Scientist: The target is flavin reductase from Micromonosporaceae.

Target sequence: MTEGTEHLPARPSWDCRVCAQPWPCPPARETLGRGHNRMDLAVKMWDYLEEAARDMPQVPAPELFDRFLRWTQ

Starting nanobody sequence: EVQLVESGGGVVQPGGSLRLSCAASGFTVSDGDLYWYRQAAGIERELIASILTGGSTDYVDSVKGRFTISRDNSENTMYLQMNSLRAEDTGLYYCAAFVATDSIFGRYWGQGTLVTVSS

Structure prediction before any mutation:
Amino acid sequence: MTEGTEHLPARPSWDCRVCAQPWPCPPARETLGRGHNRMDLAVKMWDYLEEAARDMPQVPAPELFDRFLRWTQ
Amino acid sequence: EVQLVESGGGVVQPGGSLRLSCAASGFTVSDGDLYWYRQAAGIERELIASILTGGSTDYVDSVKGRFTISRDNSENTMYLQMNSLRAEDTGLYYCAAFVATDSIFGRYWGQGTLVTVSS
């Protein structure tokens, strides 16, 4: 586990670089939530979802939606 | 094929009201995250309102209390009710749908409908 609070995704796995859980992990969600109003957060997470879909084409789109977007709703 | 078609724009005096419609085809509106954006001349497109798949809504501060986003699943249509309109609300209004289902994955935009608020 590294020092600091930068829970960022590793590519192409999208596992968290710090805790190795699927990103966005709980700490990443907390940081993202503090950094954006709710509407901007949702749009930003759509940007990430599209990037993740390119890296993980085998993962069905509804599963990516659940992972990247459901927690913002 | 996914399509979004806006309508309801027009010329209105300050303090007036308009209701914009965004008719969707090719997907069910309740399956998408739906948005209204607006663009004034010479300015970047601004996100102003959202209604998400779960039904929660949000607005930018400049329109809170004056604008209401909604959807009607039976008509497969999203709406923006705009009250207490001001000159600064003048612009081209776009609807957008961001969809990630088994059959549809993408971000889709309408052509825009023009709202002019002038005395």
């Amino acid at each position: 586990m590294t020092e600091g609070t930068e829970h960022l995704p590793a590519r192409p796995s999208w596992d968290c670089r710090v805790c190795a859980q699927p990103w966005p992990c709980p700490p990443a969600r907390e940081t993202l939530g503090r950094g954006h109003n709710r509407m901007d957060l949702a749009v930003k997470m759509w940007d990430y979802l599209e990037e993740a879909a390119r890296d993980m084409p085998q993962v069905p789109a509804p599963e990516l939606f659940d992972r990247f977007l459901r927690w913002t709703q | 094929e996914v399509q979004l078609v806006e309508s309801g724009g027009g010329v209105v005096q300050p303090g007036g009201s308009l209701r914009l419609s965004c008719a969707a085809s090719g997907f069910t509106v309740s399956d998408g995250d739906l948005y209204w954006y607006r663009q004034a001349a010479g300015i970047e497109r601004e996100l102003i309102a959202s209604i998400l798949t779960g039904g929660s809504t949000d607005y930018v501060d400049s329109v809170k209390g004056r604008f209401t986003i909604s959807r009607d699943n039976s008509e497969n249509t999203m709406y923006l009710q705009m009250n207490s309109l001001r000159a600064e609300d003048t612009g081209l209004y776009y609807c957008a749908a961001f969809v990630a289902t088994d059959s549809i994955f993408g971000r889709y935009w309408g052509q825009g409908t023009l709202v002019t608020v002038s005395s």

Colleague: All structures and binding outcomes here are computed, not measured.

Scientist: Numbering sequentially along each chain, what do p.Asp102Ile and p.Phe105Trp do in the binder's CDR3 loop?

Colleague: They give a far poorer predicted binder. Originally, binder Phe105 rests against target Leu49, Glu50, Ala53 and Ala61, while binder Asp102 grazes target Pro62. The candidate cannot be placed reliably. Tryptophan may crowd that patch, but either mutation could be responsible.

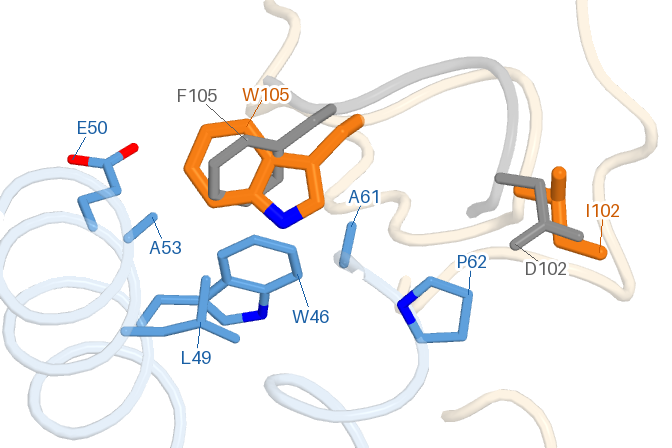
Mutations p.Asp102Ile and p.Phe105Trp, old side chains gray and new orange, with target Leu49, Glu50, Ala53, Ala61 and Pro62 in blue. Only one of the repeated predictions is pictured each time, with dashes for its possible hydrogen bonds; the description keeps to bonds found in a majority of the models.

Scientist: What about p.Asp33Asn in CDR1 with p.Ala100Val in CDR3?

Colleague: Predicted binding is essentially unchanged, so the start remains the working design. Binder Asn33 gives up aspartate's hydrogen bonds to target Trp46 and Gln73. Valine keeps alanine's contacts with target Trp46, Ala61 and Phe65 and adds Pro62, while binder Phe105 reaches target Trp46. Extra packing may offset the lost bonds.

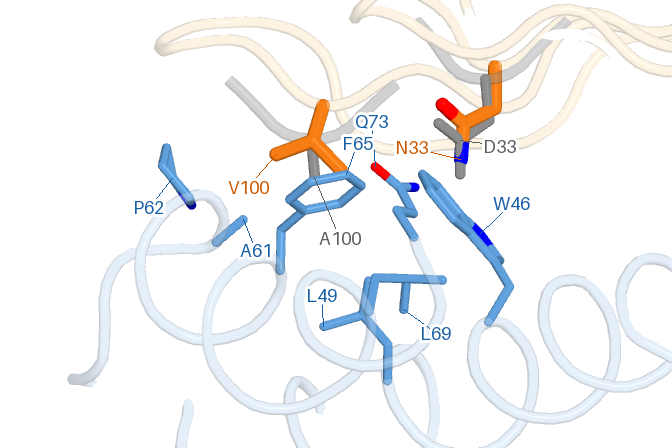
Mutations p.Asp33Asn and p.Ala100Val with target Trp46, Ala61, Pro62, Phe65 and Gln73.

Scientist: And p.Thr53Tyr in CDR2 with p.Arg107Met in CDR3?

Colleague: The modelled interface deteriorates sharply, leaving no dependable arrangement. Binder Thr53 normally hydrogen-bonds to target Gln73, and binder Arg107 lies against target Trp46 while forming salt bridges with Asp47 and Glu50. Neutral methionine cannot pair with those acids, a plausible cost, though the bulky tyrosine may contribute.

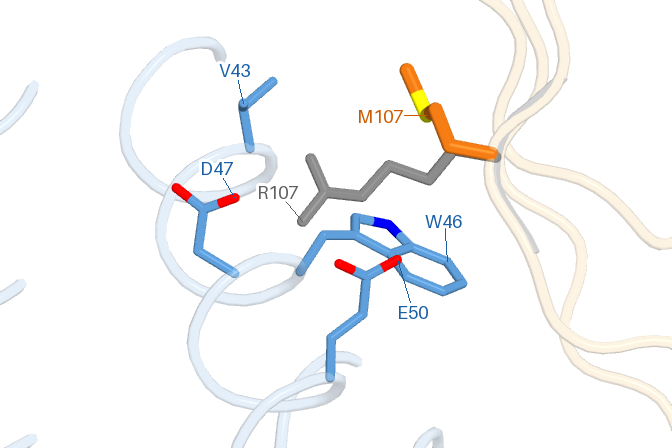
Mutation p.Arg107Met, overlaid on the earlier pose, with target Trp46, Asp47 and Glu50.

Scientist: How does p.Ser50Lys in CDR2 fare with p.Ala100Gly?

Colleague: The pair is predicted to weaken binding greatly, and its placement is uncertain. Small binder Ser50 sits against target Met39, a nonpolar neighbour that may suit a long, charged lysine poorly. Glycine also removes the methyl group that meets target Trp46, Ala61 and Phe65.

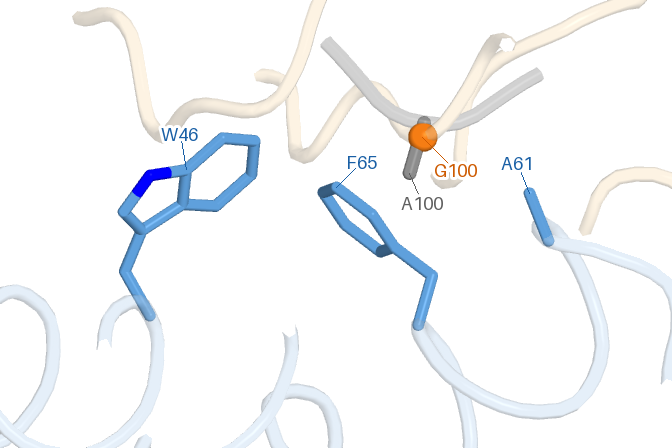
Mutation p.Ala100Gly with target Trp46, Ala61 and Phe65.

Scientist: What does p.Asp102Glu do alone?

Colleague: The modelled interface improves, and this becomes the working design. Where aspartate only brushes target Pro62, glutamate settles against it. The charge is the same, so the gain probably comes from the extra methylene reaching the proline ring.

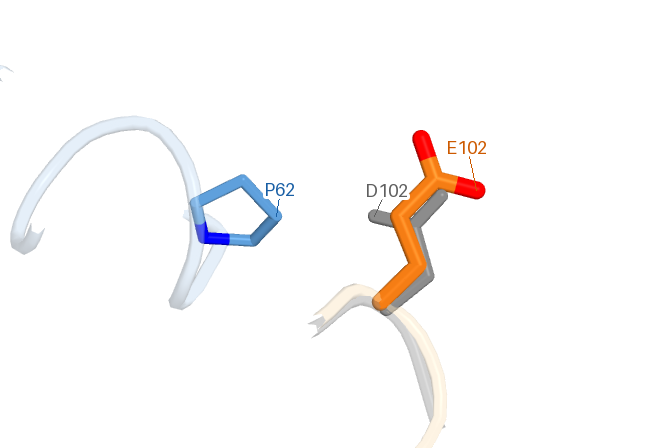
Mutation p.Asp102Glu with target Pro62.

Scientist: Building on that, what about p.Asp33Thr and p.Ser50Thr?

Colleague: That candidate is a much poorer predicted binder. Binder Thr50 still meets target Met39, but binder Thr33 loses the hydrogen bonds to target Trp46 and Gln73. Binder Arg107 also loses its bond to target Trp46's backbone and its packing against Glu50. Branched threonine may fit poorly at either position.

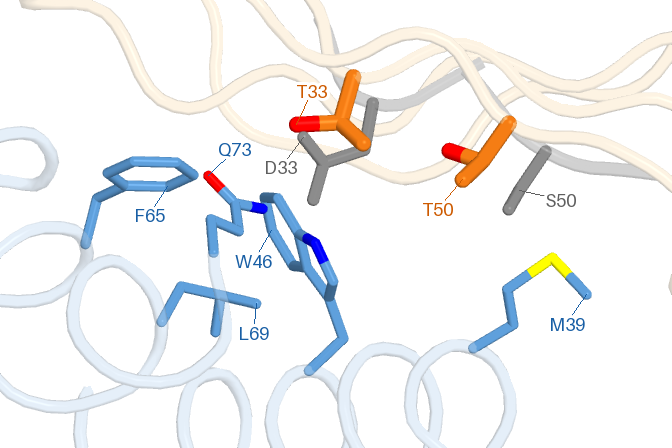
Mutations p.Asp33Thr and p.Ser50Thr with target Met39, Trp46, Phe65 and Gln73.

Scientist: And the CDR3 neighbours p.Val99Ala and p.Ala100Gly?

Colleague: They are predicted to weaken binding severely, with no trustworthy complex emerging. Binder Val99 only skims target Trp46, whereas binder Ala100 nestles against it. Both glycine-containing candidates fare badly, suggesting lost packing or an overly flexible loop, although neither isolates that mutation.

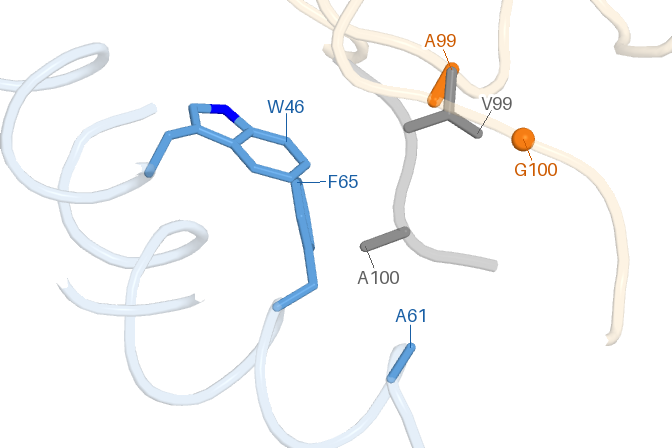
Mutations p.Val99Ala and p.Ala100Gly, overlaid on the earlier pose, with target Trp46, Ala61 and Phe65.

Scientist: What happens with p.Ala100Val by itself?

Colleague: The modelled interface deteriorates greatly, and the binder has no reliable position. The space alanine fills among target Trp46, Ala61 and Phe65 may be tight. Yet valine is tolerated in the earlier candidate carrying Asn33 and Asp102, so its effect apparently depends on the surrounding binder residues.

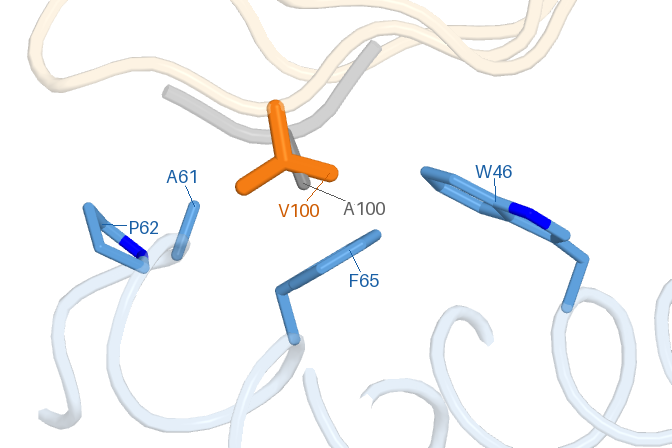
Mutation p.Ala100Val, overlaid on the earlier pose, with target Trp46, Ala61, Pro62 and Phe65.

Scientist: How about p.Thr57Ser in CDR2?

Colleague: Predicted binding holds about level, and the mutation is not kept. Threonine only grazes target Arg38 and serine makes no lasting contact, so the missing methyl group seems to matter little.

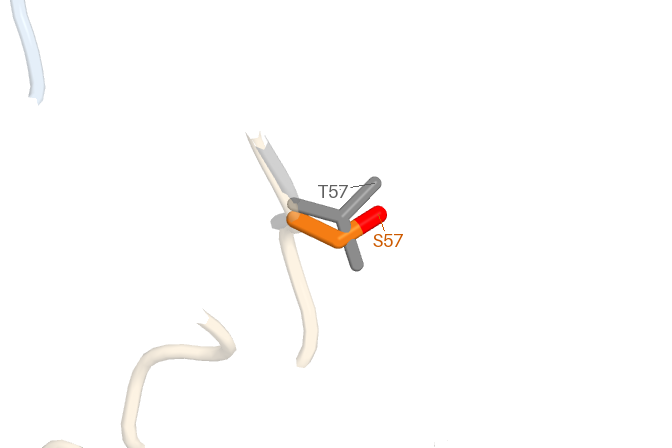
Mutation p.Thr57Ser, with no target residue close enough to draw.

Scientist: What comes of p.Phe98His and p.Ala100Leu, both in CDR3?

Colleague: The result is a far poorer predicted binder. Histidine keeps phenylalanine's contact with target Trp46 and adds Val43, while leucine adds target Pro62 to alanine's partners. However, binder Asp33 loses its hold on target Trp46, and binder Glu102 no longer rests on target Pro62. Leucine may be displacing useful neighbours.

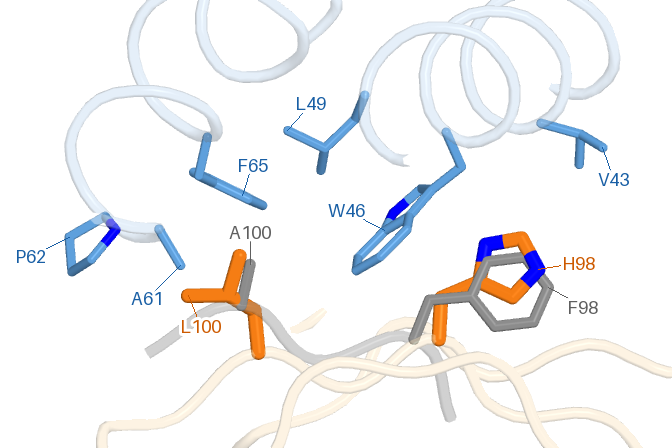
Mutations p.Phe98His and p.Ala100Leu with target Val43, Trp46, Ala61, Pro62 and Phe65.

Scientist: And p.Gly54Gln in CDR2 with p.Phe105Trp?

Colleague: Together they are predicted to weaken binding sharply, with no credible placement. Binder Gly54 lightly touches target Gln73, and glutamine adds considerable bulk there. Tryptophan features in another large loss, hinting that the patch around target Leu49 and Ala53 prefers phenylalanine's smaller ring, though both cases involve a second mutation.

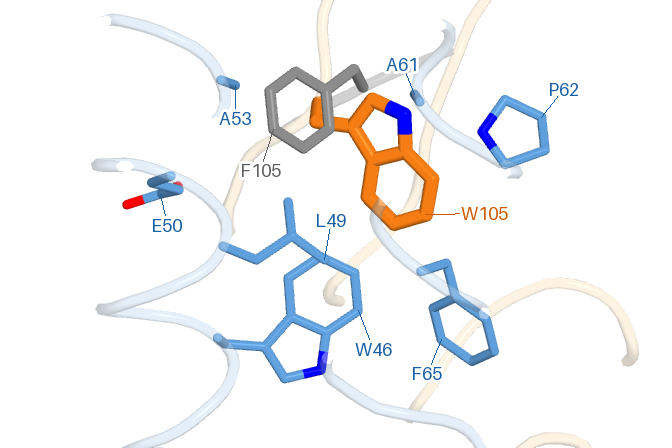
Mutation p.Phe105Trp, overlaid on the earlier pose, with target Leu49, Glu50, Ala53 and Ala61.

Scientist: What does p.Asp58Trp do in CDR2?

Colleague: It makes a much poorer predicted binder, whose contacts cannot be assigned reliably. Aspartate lies against target Met39. Although methionine often pairs well with aromatic rings, tryptophan may be too large here, or the negative charge may be useful near target Arg38.

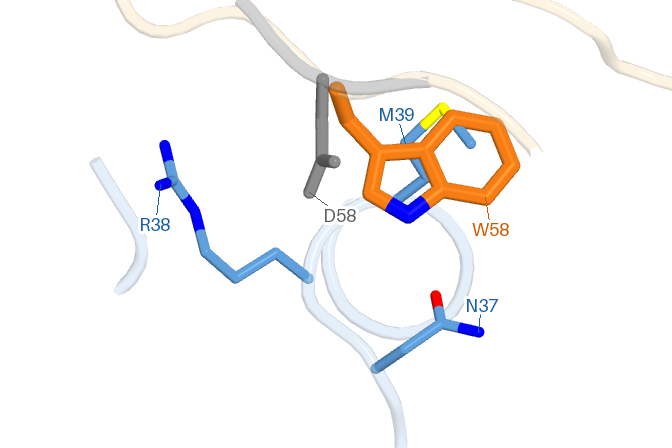
Mutation p.Asp58Trp, overlaid on the earlier pose, with target Asn37, Arg38 and Met39.

Scientist: What about p.Asp33Tyr with p.Asp58Ile?

Colleague: The modelled interface deteriorates badly. Tyrosine reaches target Phe65 and Leu69, hydrogen-bonding to Gln73 and the Leu69 backbone, and isoleucine meets target Arg38 as well as Met39. But aspartate's bond to target Trp46 disappears, binder Ser50 leaves target Met39, and binder Arg107 loses some contact. The new packing apparently cannot compensate for those changes and the removal of two negative charges.

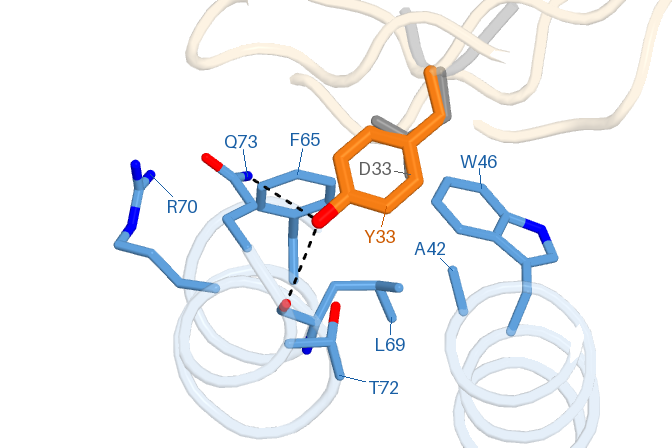
Mutation p.Asp33Tyr with target Trp46, Phe65, Leu69 and Gln73.

Scientist: How does p.Val99Trp fare?

Colleague: It is predicted to weaken binding greatly, leaving the complex undefined. Valine's marginal contact with target Trp46 does not explain so large a loss; perhaps this position helps shape CDR3.

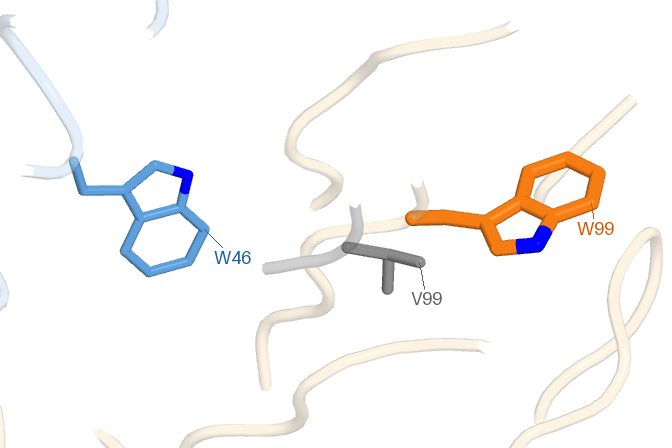
Mutation p.Val99Trp with target Trp46.

Scientist: And p.Ala100Trp?

Colleague: This candidate is a far poorer predicted binder, with no convincing bound arrangement. The largest side chain probably cannot fit where alanine's methyl group meets target Trp46, Ala61 and Phe65.

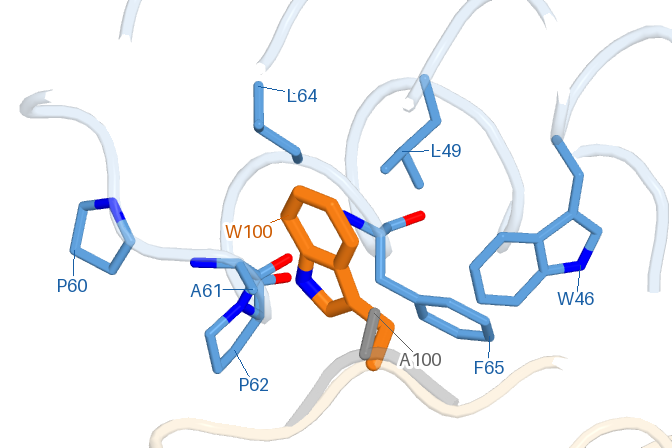
Mutation p.Ala100Trp, overlaid on the earlier pose, with target Trp46, Ala61, Pro62 and Phe65.

Scientist: What happens with p.Asp33Asn and p.Gly54Ser?

Colleague: The modelled interface improves greatly, and both join Glu102 in the working design. Where glycine hardly reaches target Gln73, serine lies against it and forms a hydrogen bond. Binder Asn33 trades aspartate's hydrogen bonds for light contacts with target Trp46, Phe65, Leu69 and Gln73. Serine's small polar side chain is an attractive explanation, but removing aspartate's charge beside nonpolar residues could also help.

Binder Arg107 again loses its bond to target Trp46's backbone and its packing against Glu50, so those losses alone are unlikely to explain the earlier setbacks.

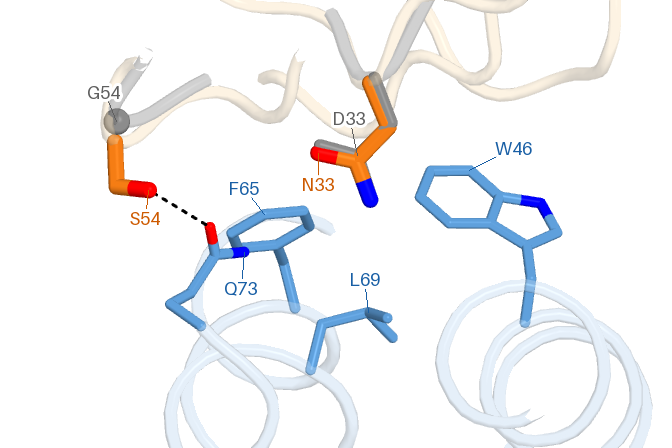
Mutations p.Asp33Asn and p.Gly54Ser with target Trp46, Phe65, Leu69 and Gln73.

Scientist: What about p.Tyr59Thr in CDR2 with p.Phe98His?

Colleague: They are predicted to strengthen binding, and both are carried forward. Their own contacts do not explain why: binder residue 59 still only brushes target Met39, and histidine meets target Val43 and Trp46, as phenylalanine does in the preceding working design.

Elsewhere, binder Asn33 gains packing with target Phe65, binder Leu52 meets target Arg38, and binder Thr53's backbone bonds to target Gln73. Binder Ser56 loses a hydrogen bond to target Arg38, and binder Arg107 stops resting on target Trp46. The binder may settle slightly differently, through either mutation or both.

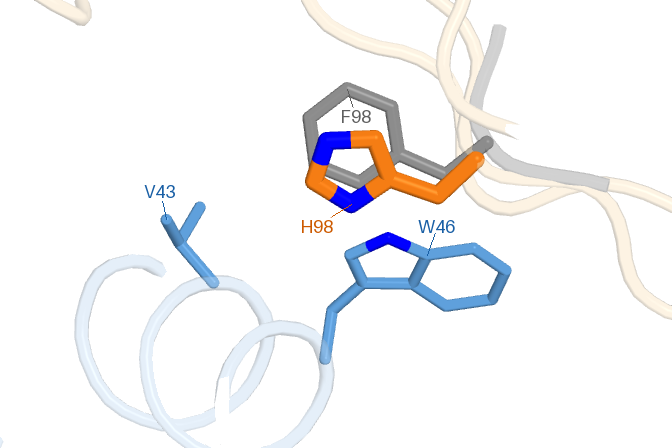
Mutation p.Phe98His with target Val43 and Trp46.

Scientist: Which design is best overall?

Colleague: The one carrying p.Asp33Asn, p.Gly54Ser, p.Tyr59Thr, p.Phe98His and p.Asp102Glu. It is a far better predicted binder than the start, with a confidently modelled interface.

Final sequence: EVQLVESGGGVVQPGGSLRLSCAASGFTVSDGNLYWYRQAAGIERELIASILTSGSTDTVDSVKGRFTISRDNSENTMYLQMNSLRAEDTGLYYCAAHVATESIFGRYWGQGTLVTVSS

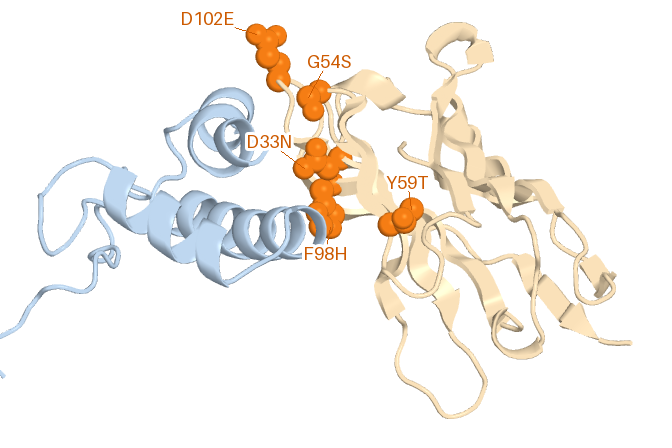
The final complex, target pale blue and binder pale orange, with side chains that differ from the start as orange spheres.

Scientist: So what does this target want from a binder?

Colleague: The predictions favor a CDR3 fitted closely around target Trp46 and its helical neighbours. On the binder, that means a ring at 98, alanine at 100 and phenylalanine at 105. Binder Glu102 supplies the reach to target Pro62, and binder Arg107 the positive charge for target Asp47 and Glu50.

They also favor small polar residues at binder positions 53, 54 and 56, hydrogen-bonding to target Gln73, together with binder Asn33 beside target Phe65. Binder Asp58 forms a salt bridge with target Arg38. Binder Ser50 and framework Leu47 cover target Met39, while binder Tyr35 covers target Val43.

The clearest things to avoid are tryptophan at binder positions 58, 99 or 100, and valine alone at 100. Glycine at 100, tryptophan at 105 and methionine at 107 also look unfavorable, though only from paired mutations. Added contacts do not guarantee better predicted binding, especially when a larger side chain disturbs existing ones.